# Changing a minibinder against a PIN domain nuclease

The target was a PIN domain nuclease from Candidatus Bathyarchaeota archaeon.

Target sequence: MERIVVDASVVVKWFVPEKDAGKALELRDLYVRGDIELLSPTLLYYEVLNALRYHPYYRLTEMQLLRIVKTLKDMQITVEPTAETWLNAFKLSLSEDTSVYDAVYMAMALSFDGKLITSDKRLVKKLGGKLRRRVQLLETSNL

Starting binder sequence: MRRRGERLSREEVEELVRSRRDEYRTASGEELYRLMRELARRADDVVDAWLFLFQFITRDREER

Modelled complex:
């Protein structure tokens, strides 16, 4: 079973209509069917809320935000990183010159021998050299 | 010309989704996205409609 880590750029597409939301819905469908494991660090909650807080097109109500958080919790896709995963995130942040916040998603993907799918083109470029086979852009992923 | 009253209330969105449960249950990927986008565009509150649809299909599929 393939293991896929997703970040907030992908998960937000489940909750608001954005470009490439169909690809994000396919990932969710594969997970529910049991065809893949879908995983994220617990940091995901903070990053989804922050992305929605600053969303360029939608202003969500408190109730909508509560529904989103509850739905995400019910999907049970978040995992607390281990100490080893956090250490590896720190090492990756240094070697790839990216934030620890970005790196923890990649570190988690590596810990599960899986890959990271993201809608963040900047992140794919930063990680794309040595880690190119382990990071994919959502819009061009084949599921 | 657009029809008068084409915007759906929250209650109307919920009723339509439930009445078409099988359609949303069997769609996947891009087809599901198209259906969700089509309904949400007709709603008074696009986010509310999109979120309801996602919750509806997520709970429904997980329970099968």
């Amino acid at each position: 079973m393939e293991r896929i880590v997703v970040d907030a750029s992908v998960v937000v597409k489940w909750f608001v209509p954005e470009k490439d939301a169909g690809k994000a819905l396919e990932l969710r469908d594969l997970y529910v069917r049991g065809d893949i494991e879908l995983l994220s660090p617990t940091l995901l909650y903070y990053e989804v809320l922050n992305a929605l807080r600053y969303h360029p097109y939608y202003r969500l109500t408190e109730m909508q935000l509560l529904r989103i958080v509850k739905t995400l919790k019910d999907m049970q896709i978040t995992v607390e990183p281990t100490a080893e995963t956090w250490l590896n995130a720190f090492k990756l942040s240094l070697s790839e010159d990216t934030s620890v916040y970005d790196a923890v998603y990649m570190a988690m993907a590596l810990s599960f021998d899986g890959k990271l799918i993201t809608s963040d083109k900047r992140l794919v470029k930063k990680l794309g050299g040595k880690l190119r086979r382990r990071v994919q852009l959502l819009e061009t992923s084949n599921l | 010309m657009r029809r008068r009253g084409e915007r759906l209330s929250r209650e109307e969105v919920e009723e339509l989704v439930r009445s078409r449960r099988d359609e949303y249950r069997t769609a996947s990927g891009e087809e599901l996205y198209r259906l969700m986008r089509e309904l949400a565009r007709r709603a008074d509150d696009v986010v509310d409609a999109w979120l309801f649809l996602f919750q509806f299909i997520t709970r429904d599929r997980e329970e099968r």

All structures and binding effects here were predicted by a model, and experiments might show otherwise.

Round 1. With M36->Q, F54->Y and Q55->R in the binder, binding was expected to fall far below the baseline, the starting design. No reliable complex emerged. Binder F54 had lain among target W14, F15, L25 and M75, and binder M36 against target L25, so adding polar groups to this greasy patch may have been costly.

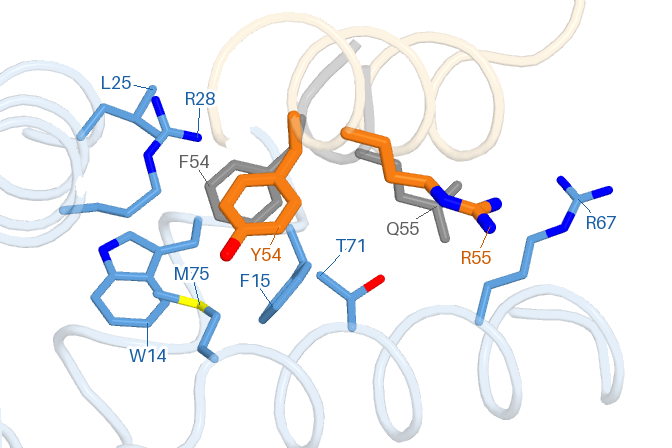
F54->Y and Q55->R near target W14, F15 and R67, with old side chains gray, new ones orange and target residues blue. Only one of the repeated predictions is pictured each time, with dashes for its possible hydrogen bonds; only those that persist from model to model count as bonds in the text.

Round 2. The S28->L, Y33->L and W50->L variant lost much predicted strength against the baseline and could not be placed with confidence. Binder W50 had hydrogen-bonded to the backbone of target W14 while resting on target F15, V16, P17 and A21. Leucine lacks both the ring and its NH donor, a plausible contributor.

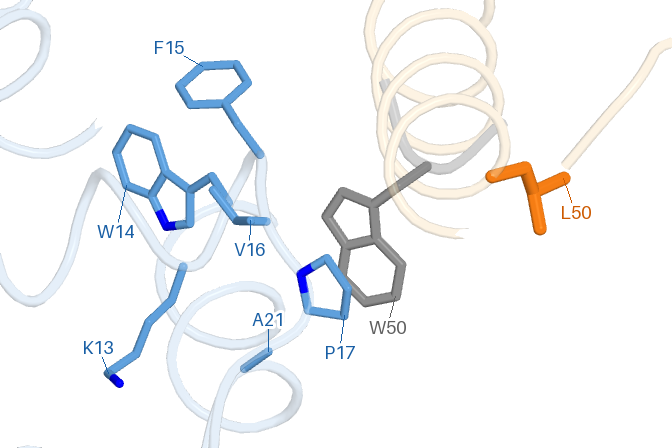
W50->L beside target W14, F15, V16 and P17.

Round 3. With L51->V, F54->M and R61->K, the modelled hold was about unchanged, and the baseline stayed. Binder V51 and M54 reached fewer target residues than their predecessors, and K61 gave up the salt bridge to target D29. Staying hydrophobic at 51 and 54 may have sufficed, perhaps helped by new packing of binder Q55 on target R67 and binder T58 on target T71.

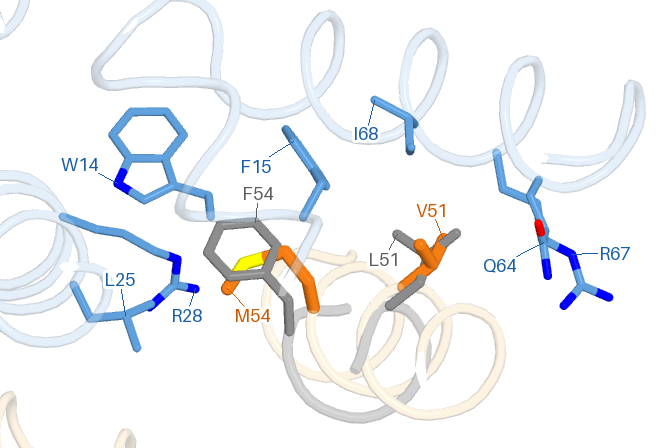
F54->M and L51->V with target W14, F15, R67 and I68.

Round 4. Given V47->S, D48->L and F54->L, the variant was expected to bind far less well than the baseline. Its placement was uncertain. Serine offered less nonpolar surface where binder V47 had met target V16, Y58 and L60, and leucine could not reproduce binder D48's bonds to target Q64 and R67.

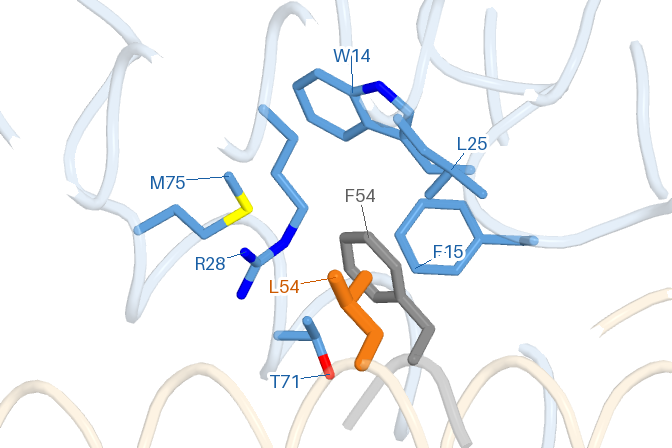
F54->L among target W14, F15, L25 and M75.

Round 5. Provided D45->S, V46->P and I57->S were present, the hold was predicted to tighten greatly. Binder S45 kept the hydrogen bond to target Q64, position 46 switched from target P17 to target Y58, and binder S57 hydrogen-bonded to target R28. Binder W50 added bonds to the target backbone at K13 and V16. Proline suits the start of a helix and may have seated the third helix better, though it was not tested alone. All three changes entered the baseline.

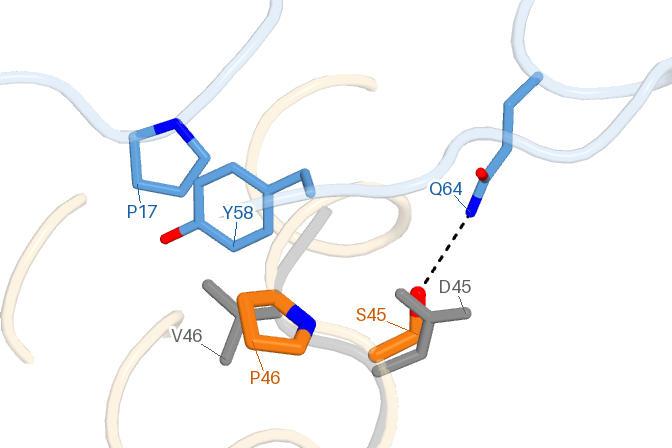
V46->P and D45->S near target P17, Y58 and Q64.

Round 6. W50->V, S57->E and T58->Y left the computed hold far looser than the baseline's, with no dependable pose. Valine's side chain could make none of binder W50's hydrogen bonds to the target backbone. The other changes may also have disturbed bonding to target R28.

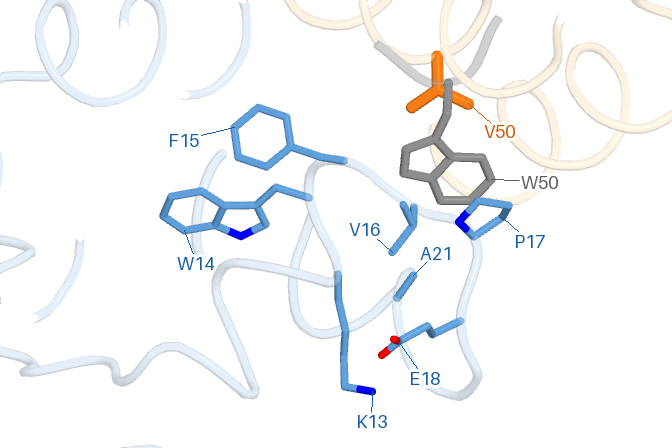
W50->V beside target K13, W14 and V16.

Round 7. Once V47->I, D48->N and L51->H were introduced, binding was expected to decrease sharply. The model settled on no trustworthy arrangement. Histidine put a polar ring where binder L51 had touched target F15 and I68, and asparagine removed the charge facing target R67; either could have mattered.

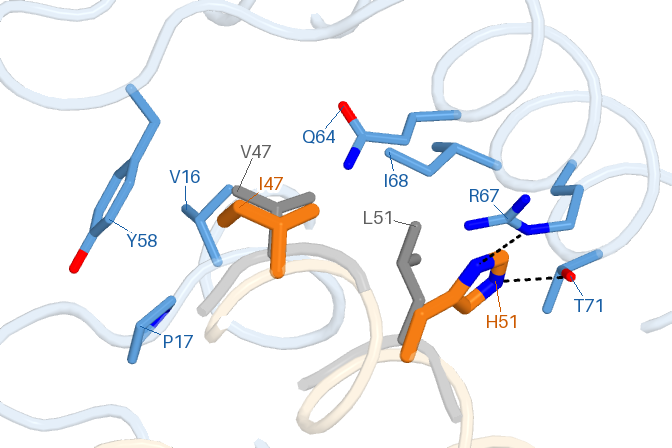
V47->I and L51->H with target V16, Y58, R67 and I68.

Round 8. The interaction of the G29->H, Y33->H and S57->E variant was predicted to weaken greatly, and its geometry was unresolved. Binder G29 had sat close to target G22, L25, E26 and D29, where a histidine ring may not have fitted.

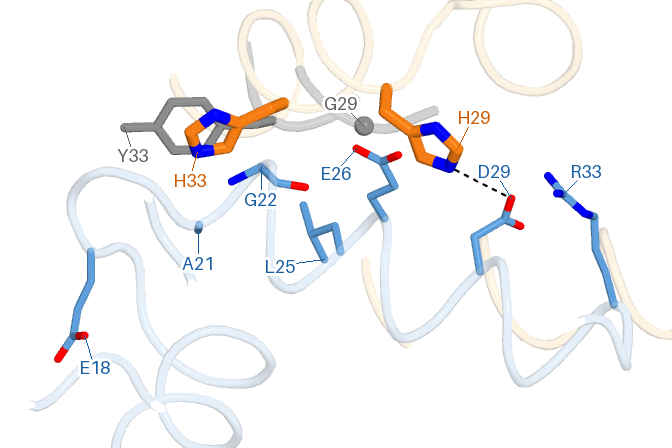
Y33->H and G29->H facing target A21, G22, L25 and E26.

Round 9. With G29->S, Q55->E and T58->L, the modelled hold tightened. Binder S29 settled against target L25 and E26, which glycine had only grazed. Binder E55 turned a hydrogen bond with target R67 into a salt bridge. Binder L58 lost threonine's hydrogen bond to target R28 but still lay against it and reached target M75. Closer packing and charge pairing probably shared the benefit, and all three changes were carried forward.

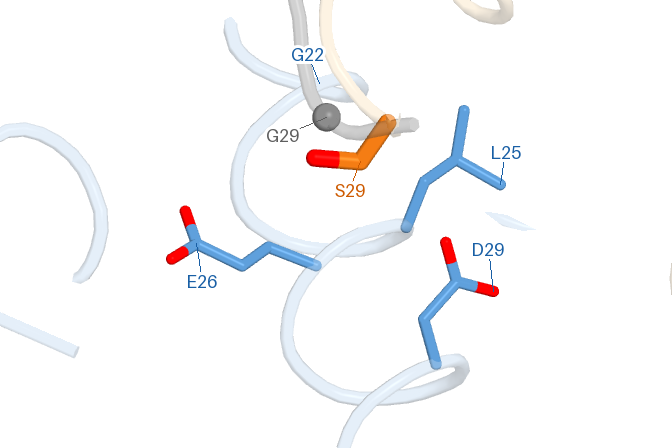
G29->S beside target G22, L25, E26 and D29.

Round 10. Given L32->I, Y33->N and V47->I, predicted binding fell far short of the baseline. Binder I32 and S29 shifted from target L25 to G22, binder N33 bonded to the target backbone at A21 and G22, and binder L58 left target M75. Binder I47 kept valine's partners and added target L60, so a shifted second helix seemed the likelier cause.

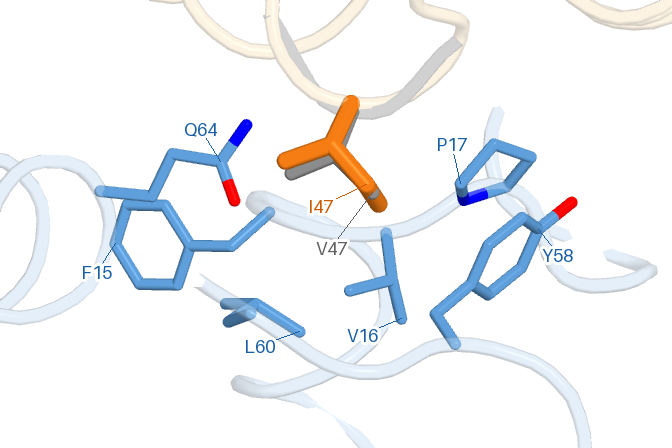
V47->I among target V16, Y58, L60 and Q64.

Round 11. With E30->Q, R61->E and E62->Q present, the hold was expected to loosen greatly. Binder position 61 lost its salt bridge to target D29, position 62 left target V32, and position 30 had no lasting contact either way. Round 3 had tolerated losing that bridge, so repulsion between the new glutamate and target D29 may have contributed.

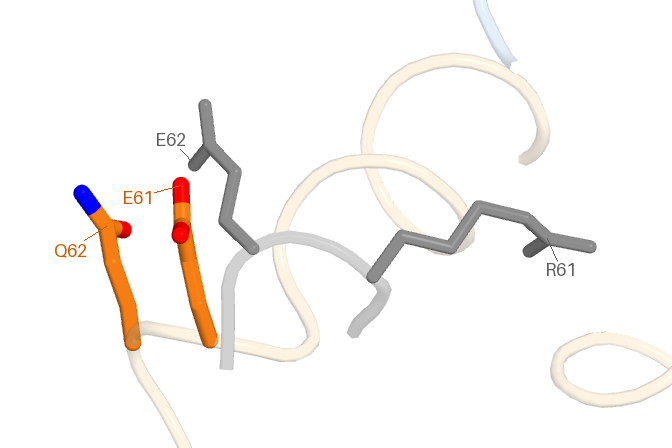
R61->E and E62->Q, with the old binder overlaid on the new pose and no target residue within drawing range.

Round 12. L32->I, S45->A and V47->T left the predicted hold much looser. Binder A45 could not hydrogen-bond to target Q64, binder T47 lost target V16 and Y58, and binder W50 lost its bond to target K13. Binder I32 still met target L25, which suggested trouble around the start of the third helix.

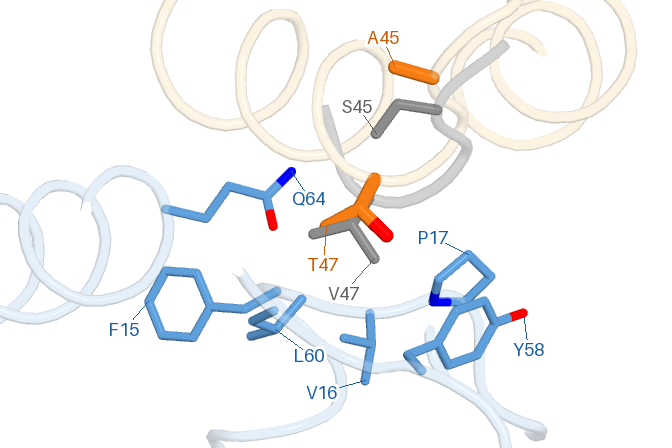
V47->T and S45->A near target V16, Y58 and Q64.

Round 13. Once Y33->A, R37->F and F52->I were made, binding was expected to increase. Binder R37 had lacked a stable partner, whereas F37 lay against target P17 and E18. Binder A33 retained target A21, and position 52 still only brushed target R67. Aromatic rings pack well on proline, which may have outweighed the loss of binder D48's salt bridge to target R67. This variant became the baseline.

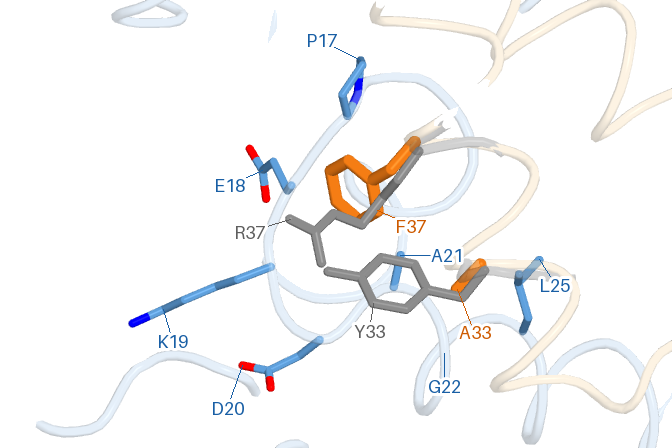
Y33->A and R37->F beside target P17, E18 and A21.

Round 14. The E30->Q, S45->M and F54->K variant lost a great deal of computed strength and gave no credible pose. Lysine would have brought a charge into binder F54's largely hydrophobic site, beside the positive target R28. Methionine was also a poor substitute for serine in bonding to target Q64.

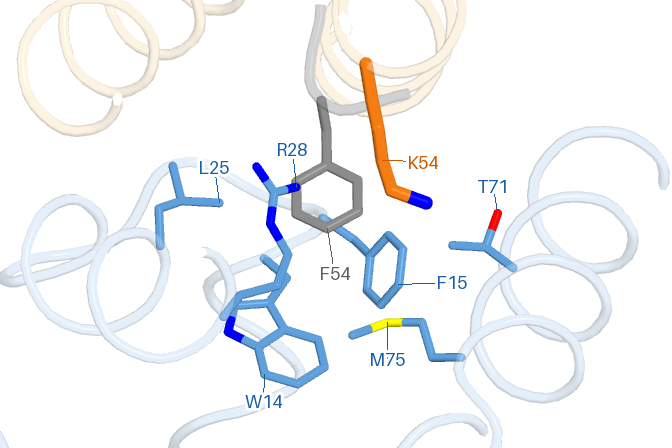
F54->K among target W14, F15, R28 and M75.

Round 15. With S45->H, E55->Q and L58->K, the predicted hold loosened. Binder H45 lost target Q64, binder Q55 lacked the salt bridge to target R67, and binder P46 left target Y58. Binder K58 exchanged target M75 for V32 while remaining beside the like-charged target R28. Any of these could have contributed.

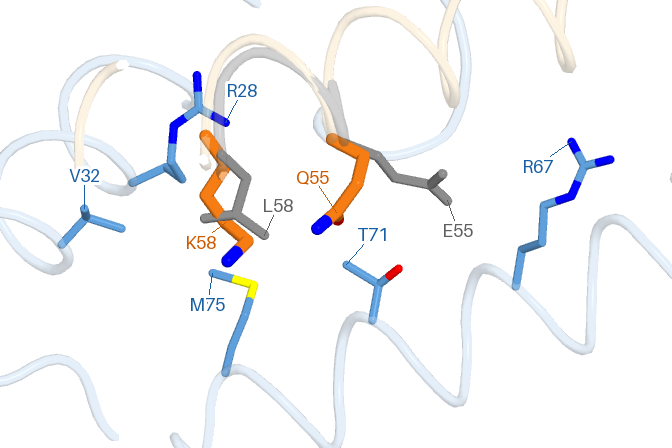
L58->K and E55->Q with target R28, V32, R67 and M75.

Round 16. Given A40->G, I52->V and F54->W, the variant was expected to trail the baseline by a wide margin. Binder W54 kept most of phenylalanine's partners but lost target F15. Binder V47 left target V16, and binder W50 lost its bonds to target K13 and W14. The larger ring may have displaced the third helix, while glycine may have destabilized the second.

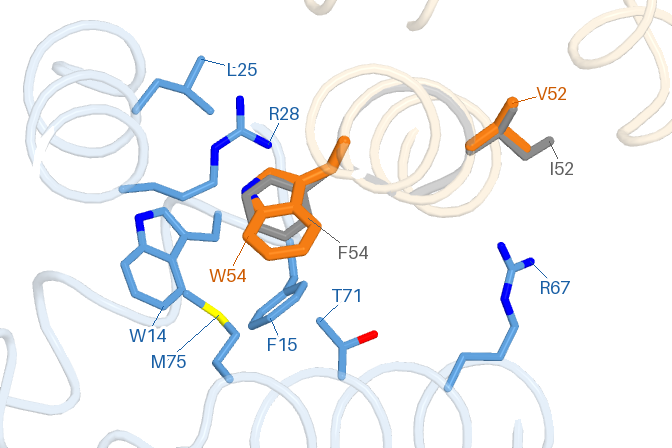
F54->W and I52->V near target W14, F15 and R67.

Round 17. When E30->N, F37->M and L51->P were present, the hold was predicted to slacken greatly, and no convincing complex formed. Proline within the third helix probably disrupted it where binder L51 had met target F15, Q64 and I68. The binder also gave up its ring against target P17.

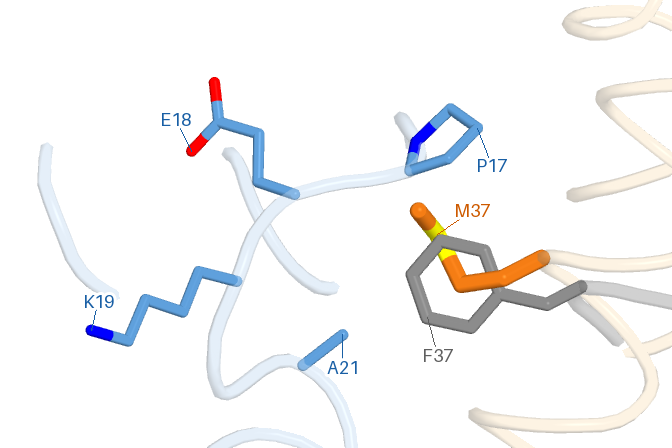
F37->M beside target P17 and E18.

The best design came from round 13 and included the changes from rounds 5 and 9. It was predicted to bind far better than the start, with a confidently modelled interface.

Final binder sequence: MRRRGERLSREEVEELVRSRRDEYRTASSEELARLMFELARRADSPVDAWLILFEFSLRDREER

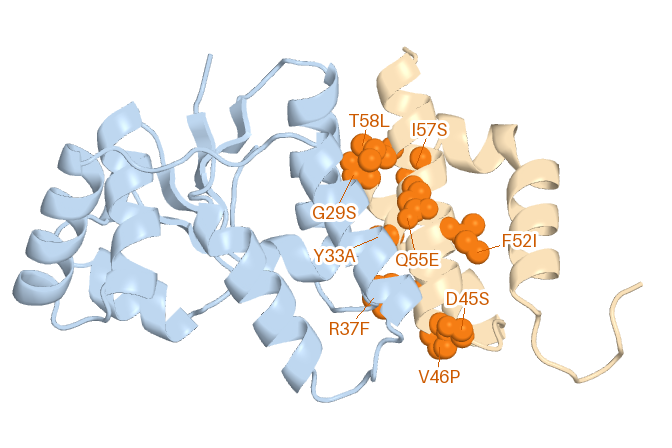
The final complex, with the target pale blue, the binder pale orange and side chains that differ from the start as orange spheres.

The predictions favored an interface carried by the binder's third helix, although changes always came in groups, so individual roles remained inferences. At its center, binder W50 bonded to the target backbone at K13, W14 and V16, and binder F54 filled the patch around target W14, F15, L25 and M75. Nonpolar binder V47 and L51 completed this core.

Around it, the favored binder had serine at 45 for target Q64, proline at 46 against target Y58, glutamate at 55 for target R67, and serine at 57 and leucine at 58 beside target R28. Its second helix carried small residues at 29 and 33, leucine at 32 against target L25, and an aromatic ring at 37 over target P17.

The predictions disfavored variants with a smaller aliphatic residue at binder position 50, charge or extra bulk at 54, polar residues at 47 or 51, proline at 51, or an acid at 61. Position 46 showed why location matters: proline belonged to a favored design when it began the helix, and to a disfavored one when it interrupted it at 51.